The target is the ribonuclease P protein component from a Clostridiales bacterium.

Target sequence: MKKTVSLCDNRRFLILYRKGRKTAASSFVLYIKPNGLSVNRLGITVGKKAVGNAVKRNRAKRVIREAYRLCEPHIKTGYDFVIASRGKTPYMKSFFVRDELSAAFEKEKIFLNS

Starting minibinder sequence: MRSLEDALKELEKRVGEAKSLEEASKRVIDVAIEQGVEKMSKRSKEIIKNFVEKLFKEKGFEFPEELDSMFEYLKENSNQ

All structures and effects on binding described here are computed, not measured.

Trial 1 is S69A/Y73I. Binder S69, in helix 4, hydrogen-bonds to target Y17 and T45, while Y73 lies against target F13 and G43 to T45 and hydrogen-bonds to the L7 backbone. The pair is predicted to hurt binding. A69 keeps only a backbone bond to T45, and I73 reaches just F13 and T45. A short, branched side chain probably covers this patch less well than a ring.

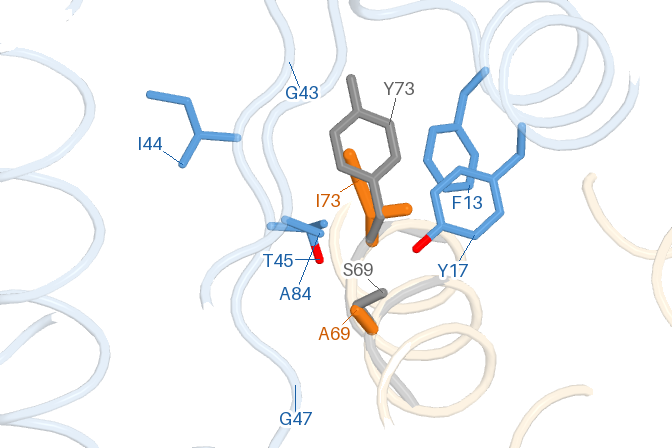
Y73I and S69A near target F13, Y17 and T45, with old side chains gray, new ones orange and target residues blue. Throughout, dashed lines are the polar contacts of just the one model drawn; only those that persist from model to model count as bonds in the text.

Trial 2 is E62F/E66Y/L74K. Binder E62 only grazes target K49. In helix 4, E66 forms a salt bridge with target K22 and contacts Y17 and Y31, and L74 rests against target N10, F13 and L14. Predicted affinity sinks far below the best design so far. No reliable bound structure emerges, though losing a salt bridge and putting charge on a hydrophobic patch are both plausible causes.

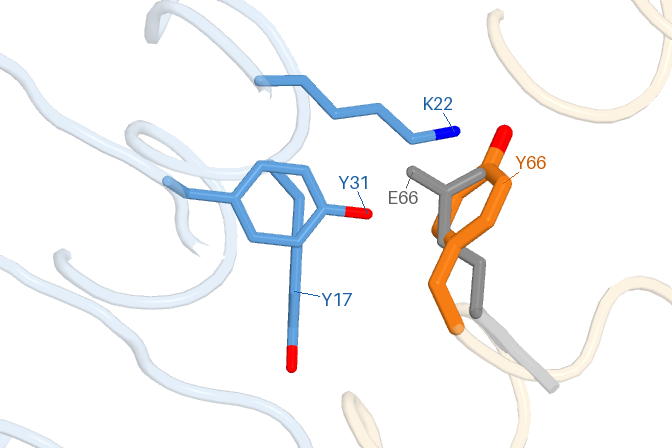
E66Y with target Y17, K22 and Y31.

Trial 3 is K26Y/D30A/L74I. Binder K26 and D30, in helix 2, both touch target R18, D30 through a salt bridge; L74 sits by target F13 and L14. The computed verdict is an impaired binder. I74 keeps its neighbours and adds a backbone bond to N10, but A30 cannot pair with R18, and binder A32 slips off L14. The lost charge pair may contribute.

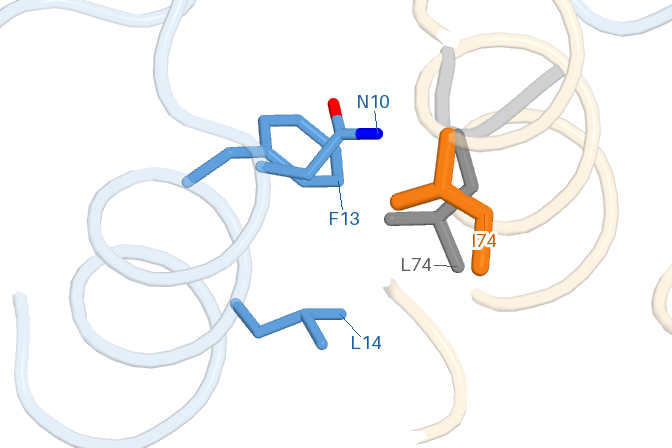
L74I with target N10, F13 and L14.

Trial 4 is I33L/Q35F, both in helix 2. Binder I33 touches target L14, I15 and R18 and bonds to R11 through its backbone; Q35 has no lasting contact. In the model, the pair seems not to matter for binding. L33 keeps everything except I15, and F35 stays off the target, suggesting that either aliphatic side chain serves at 33.

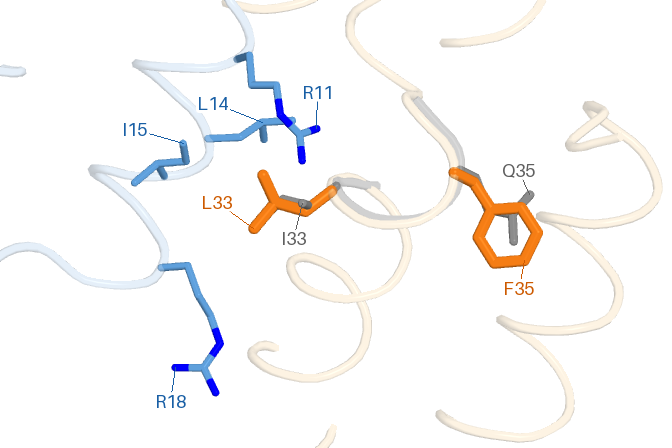
I33L and Q35F with target R11, L14, I15 and R18.

Trial 5 is D68F/L74R. Binder D68, in helix 4, hydrogen-bonds to the backbone of target loop residues K48, K49 and A50, and L74 covers target F13 and L14. Modelled affinity falls far short of the best design so far. The complex cannot be placed with confidence. Phenylalanine cannot replace aspartate's hydrogen bonds, and arginine again brings charge to a greasy site; either could be responsible.

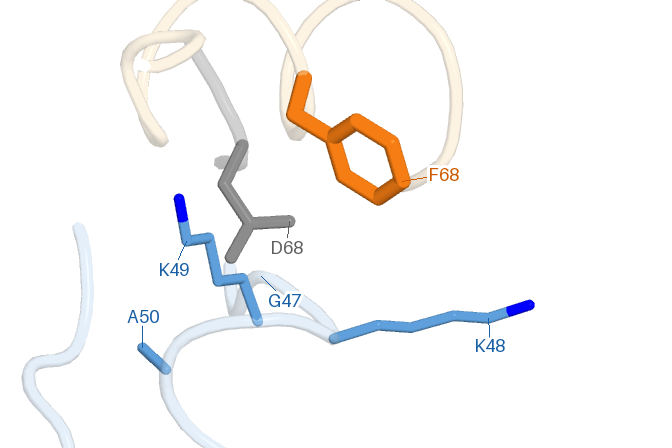
D68F with target G47, K48, K49 and A50.

Trial 6 is S69A/E72M/Y73F. Binder S69 bonds to target Y17 and T45, E72 lies along target V46 to K48, and Y73 spans target F13 and G43 to T45. The prediction is an improved binder, and all three substitutions carry forward. F73 loses the L7 bond but keeps the ring's other contacts. M72 touches only K48, and binder E62 gains a salt bridge to target K49. Since trial 1 also had S69A, the difference probably lies in the retained ring, M72 or both.

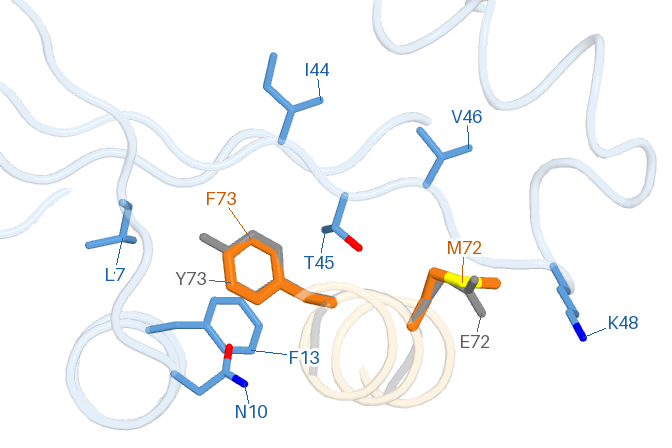
Y73F and E72M with target F13, I44, T45 and K48.

Trial 7 is D30E/A32S/F73A. Binder D30 pairs with target R18, A32 touches target L14, and F73 covers target F13 and G43 to T45. The set is expected to hurt binding badly. E30 and S32 preserve their contacts, but A73 reaches only F13, and the bridge from binder E62 to K49 disappears. The space left by the ring is the likeliest cause.

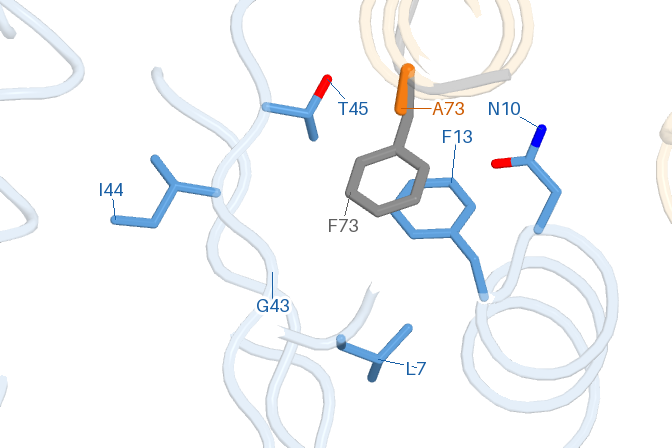
F73A with target F13, G43, I44 and T45.

Trial 8 is A32S/K39E. Binder A32 touches target L14, while K39, in a loop, makes no persistent contact. Computed affinity stays about level with the best design so far. S32 merely brushes L14 and E39 remains free. The contact at 32 appears minor, which makes A32S an unlikely explanation for trial 7.

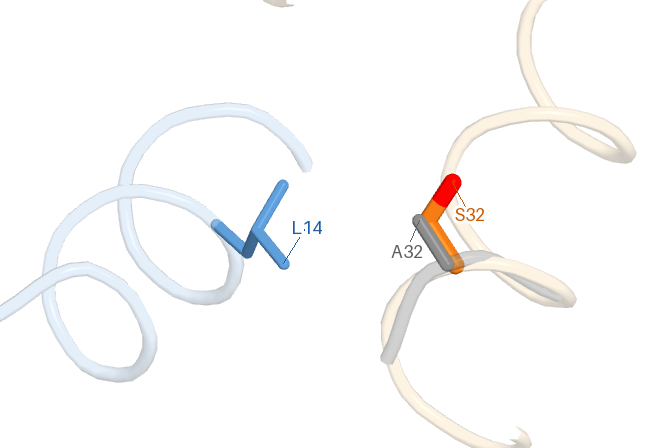
A32S with target L14.

Trial 9 is D30E/E65F/D68S. Binder D30 pairs with target R18, E65 in helix 4 touches target K49 and A50, and D68 meets target G47 and bonds to the K48 and K49 backbone. The modelled verdict is a weaker binder. F65 shifts to target V29 and A84 to R86, S68 keeps the backbone bonds but leaves G47, and E30 makes no salt bridge. Removing two acids near a lysine-rich loop may cost more than the new contacts return.

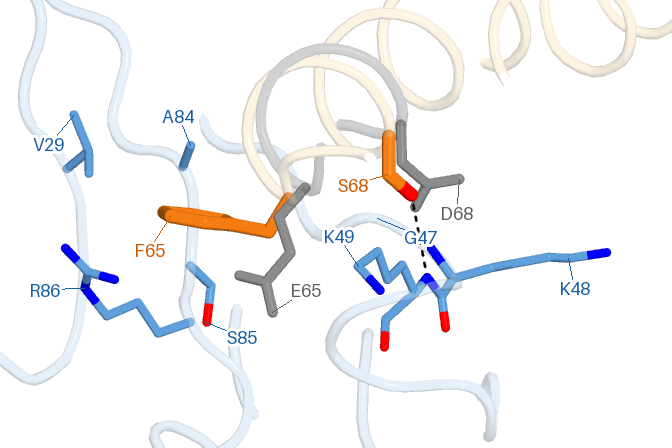
D68S and E65F with target V29, K48, K49 and R86.

Trial 10 is I29V/A69N/N79D. Binder I29, in helix 2, leans on target R18, A69 bonds through its backbone to target T45, and N79 stays clear. These substitutions are predicted to hurt binding. V29 still meets R18, D79 remains free, and N69 adds contacts with target T45, A84 and the G47 backbone. The contacts do not explain the loss.

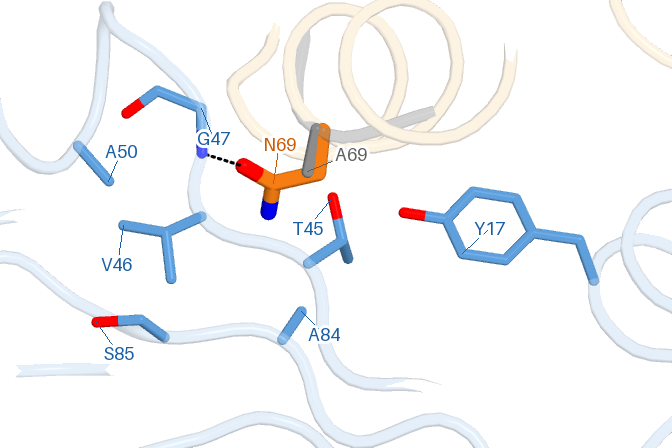
A69N with target T45, G47 and A84.

Trial 11 is E38K/K45Q/D68Q. Binder E38, in a loop, touches target N10 and L14 and forms a salt bridge with R11. Binder K45, in helix 3, skims N10, and D68 holds the target's K48 and K49 backbone. Predicted affinity drops far below the best design so far. There is no trustworthy complex to inspect, but K38 might repel R11, and glutamine may be too long at 68.

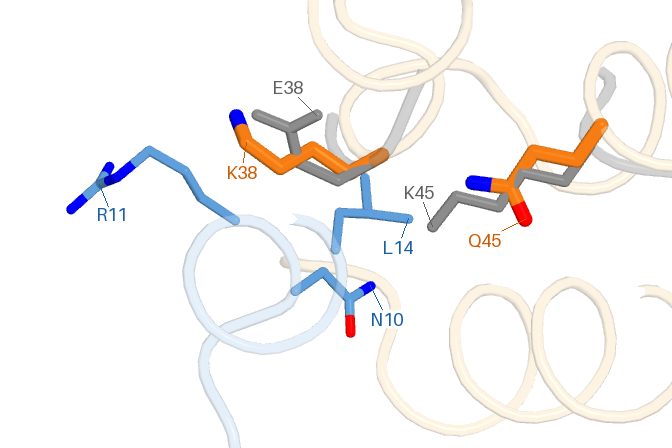
E38K and K45Q with target N10, R11 and L14.

Trial 12 is E12K/K39E. Neither binder E12, in helix 1, nor K39 has a stable contact with the target. The calculation gives an equivalent binder. Both new residues also stay off the interface, which probably explains why these charge reversals make little difference.

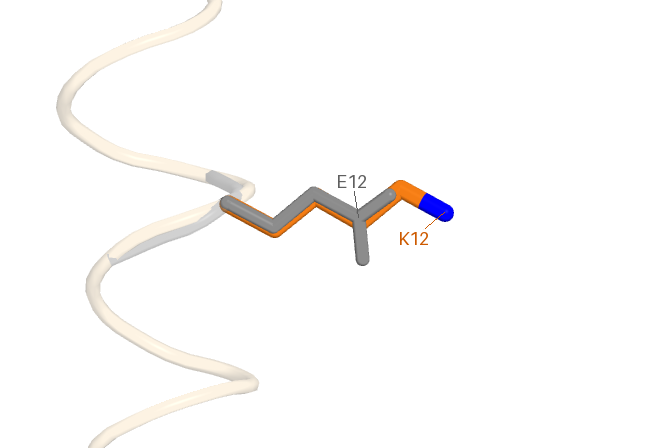
E12K, with no target residue close enough to draw.

Trial 13 is E38G/K39E. Binder E38 pairs with target R11 and touches N10 and L14, while K39 is free. The pair is predicted to help binding and carries forward. G38 trades those contacts for a backbone hydrogen bond to N10, and E39 sits near the like-charged target D9. Variants with K39E were level in trials 8 and 12, which points to E38G. Glycine may let the loop settle against N10, though the contacts alone hardly explain the gain.

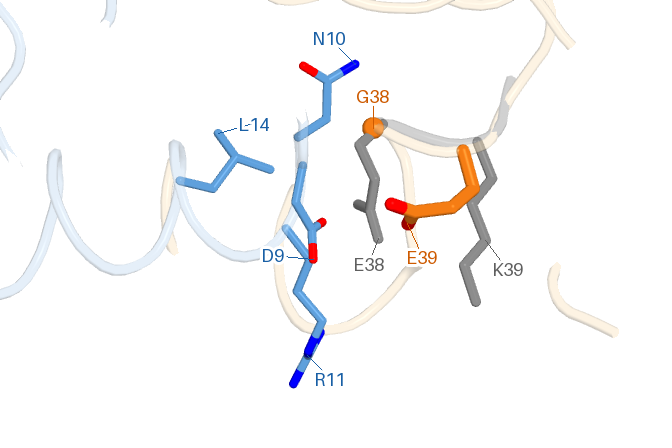
E38G and K39E with target D9, N10, R11 and L14.

Trial 14 is I29N/G38P/E39P. Binder I29 touches target R18, G38 bonds to target N10, and E39 is near target D9. Expected affinity lands far beneath the best design so far. N29 adds a bond to the target's L14 backbone, but neither proline engages the target, and binder L74 loses a backbone bond to N10. Proline is rigid and lacks an amide hydrogen, so the pair probably disrupts the loop's fit.

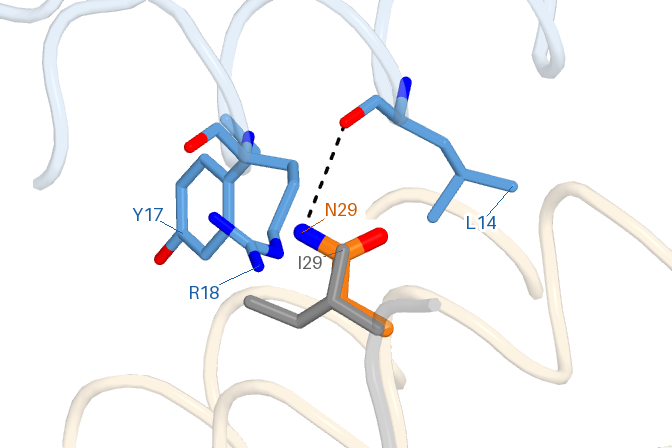
I29N with target L14, Y17 and R18.

Trial 15 is I29Y/A32S/F63P. Binder I29 touches target R18, A32 touches target L14, and loop residue F63 only just reaches target K49. The computed verdict is a poorer binder. Y29 adds target Y17, S32 keeps L14, and P63 makes a backbone bond to K49, so the contacts offer no explanation. With A32S tolerated earlier, strain from Y29 or P63 is a possibility.

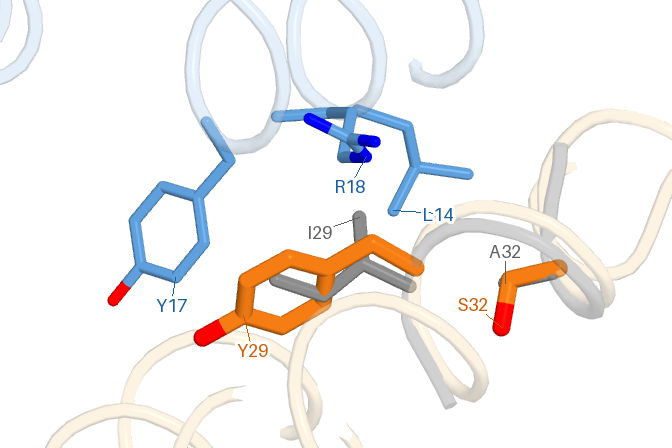
I29Y and A32S with target L14, Y17 and R18.

Trial 16 is E39L/E66H/D68M. Binder E39 is near target D9, E66 engages target Y17, K22 and Y31, and D68 bonds to the target's K48 and K49 backbone. In the model, the set hurts binding severely. L39 makes no contact, H66 keeps only Y17, and M68 touches only G47. Losing both acidic anchors on this basic surface probably outweighs any relief of repulsion at D9.

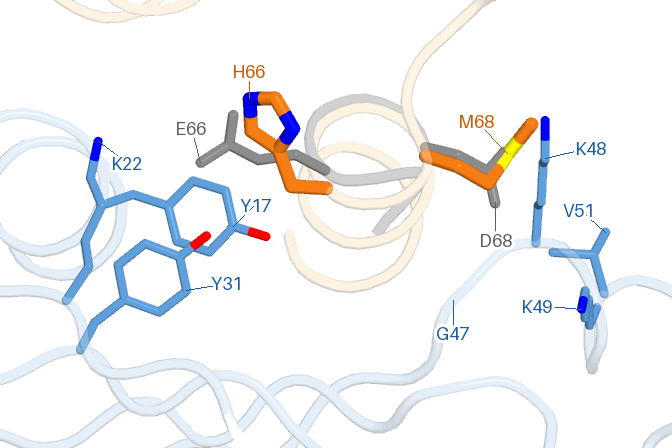
D68M and E66H with target Y17, K22, Y31, G47 and K49.

Trial 17 is I29T/M70L/F73L. Binder I29 touches target R18, M70 in helix 4 lies across target F13, L14 and Y17, and F73 spans target F13 and G43 to T45. Predicted affinity falls below the best design so far. T29 keeps R18, but L70 loses F13, and L73 gives up G43 and I44 while gaining target V82. The leucines seem to fill this hydrophobic surface less completely.

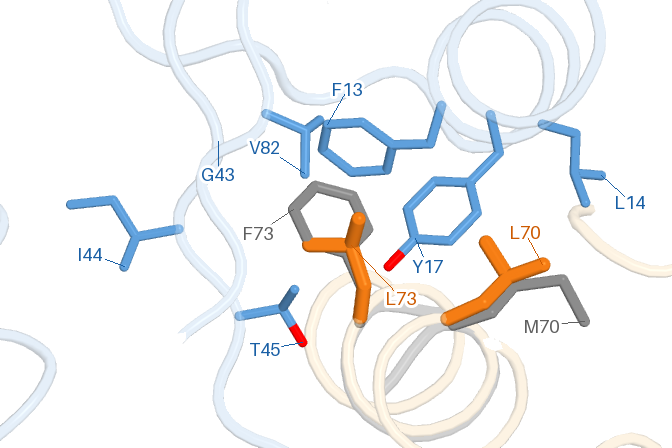
F73L and M70L with target F13, L14, Y17, T45 and V82.

Trial 18 is I33P/A69T/F73L. Binder I33 contacts target R11, L14, I15 and R18, A69 bonds to target T45, and F73 covers the patch beside target F13. The predicted verdict is a greatly impaired binder. The bound arrangement is too uncertain to read. F73L did not cause this in trial 17, so a proline in helix 2 or crowding by T69 probably contributes.

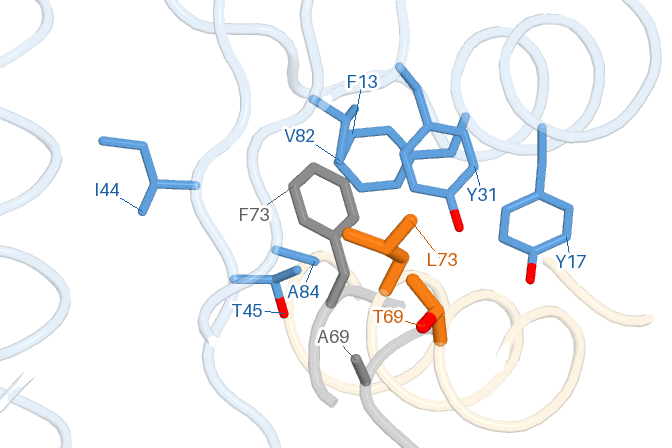
F73L and A69T with target F13, Y17, T45 and A84.

The best design overall comes from trial 13 and carries E38G/K39E/S69A/E72M/Y73F. It is predicted to bind far better than the start, with a confidently modelled interface.

Final sequence: MRSLEDALKELEKRVGEAKSLEEASKRVIDVAIEQGVGEMSKRSKEIIKNFVEKLFKEKGFEFPEELDAMFMFLKENSNQ

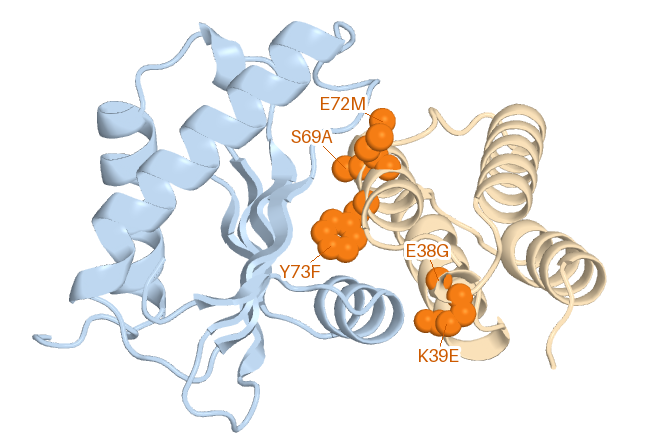
The final complex, with the target pale blue, the binder pale orange and side chains that differ from the start as orange spheres.

The predictions favor a hydrophobic face on binder helix 4 against target F13, L14, Y17 and the G43 to T45 strand. That means an aromatic ring at 73, methionine at 70, leucine at 74 and a small residue at 69, with methionine at 72 beside target K48. Around this core they favor acids: binder D68 on the backbone of the target's K48 and K49, E66 at K22 and Y31, and E62 and E65 near K49.

On helix 2, the favored binder residues are I29 and D30 against target R18, with isoleucine or leucine at 33 over L14. Glycine suits binder position 38 beside target N10, while positions 12, 32, 35 and 39 appear tolerant.

The predictions argue against removing the ring at 73, placing positive charge at 74 or 38, replacing the acids at 66 and 68 with bulky neutral residues, and putting proline in helix 2 or the loop after it. Since substitutions were always tried in groups, each preference is an inference, and added contacts alone do not reliably signal better predicted binding.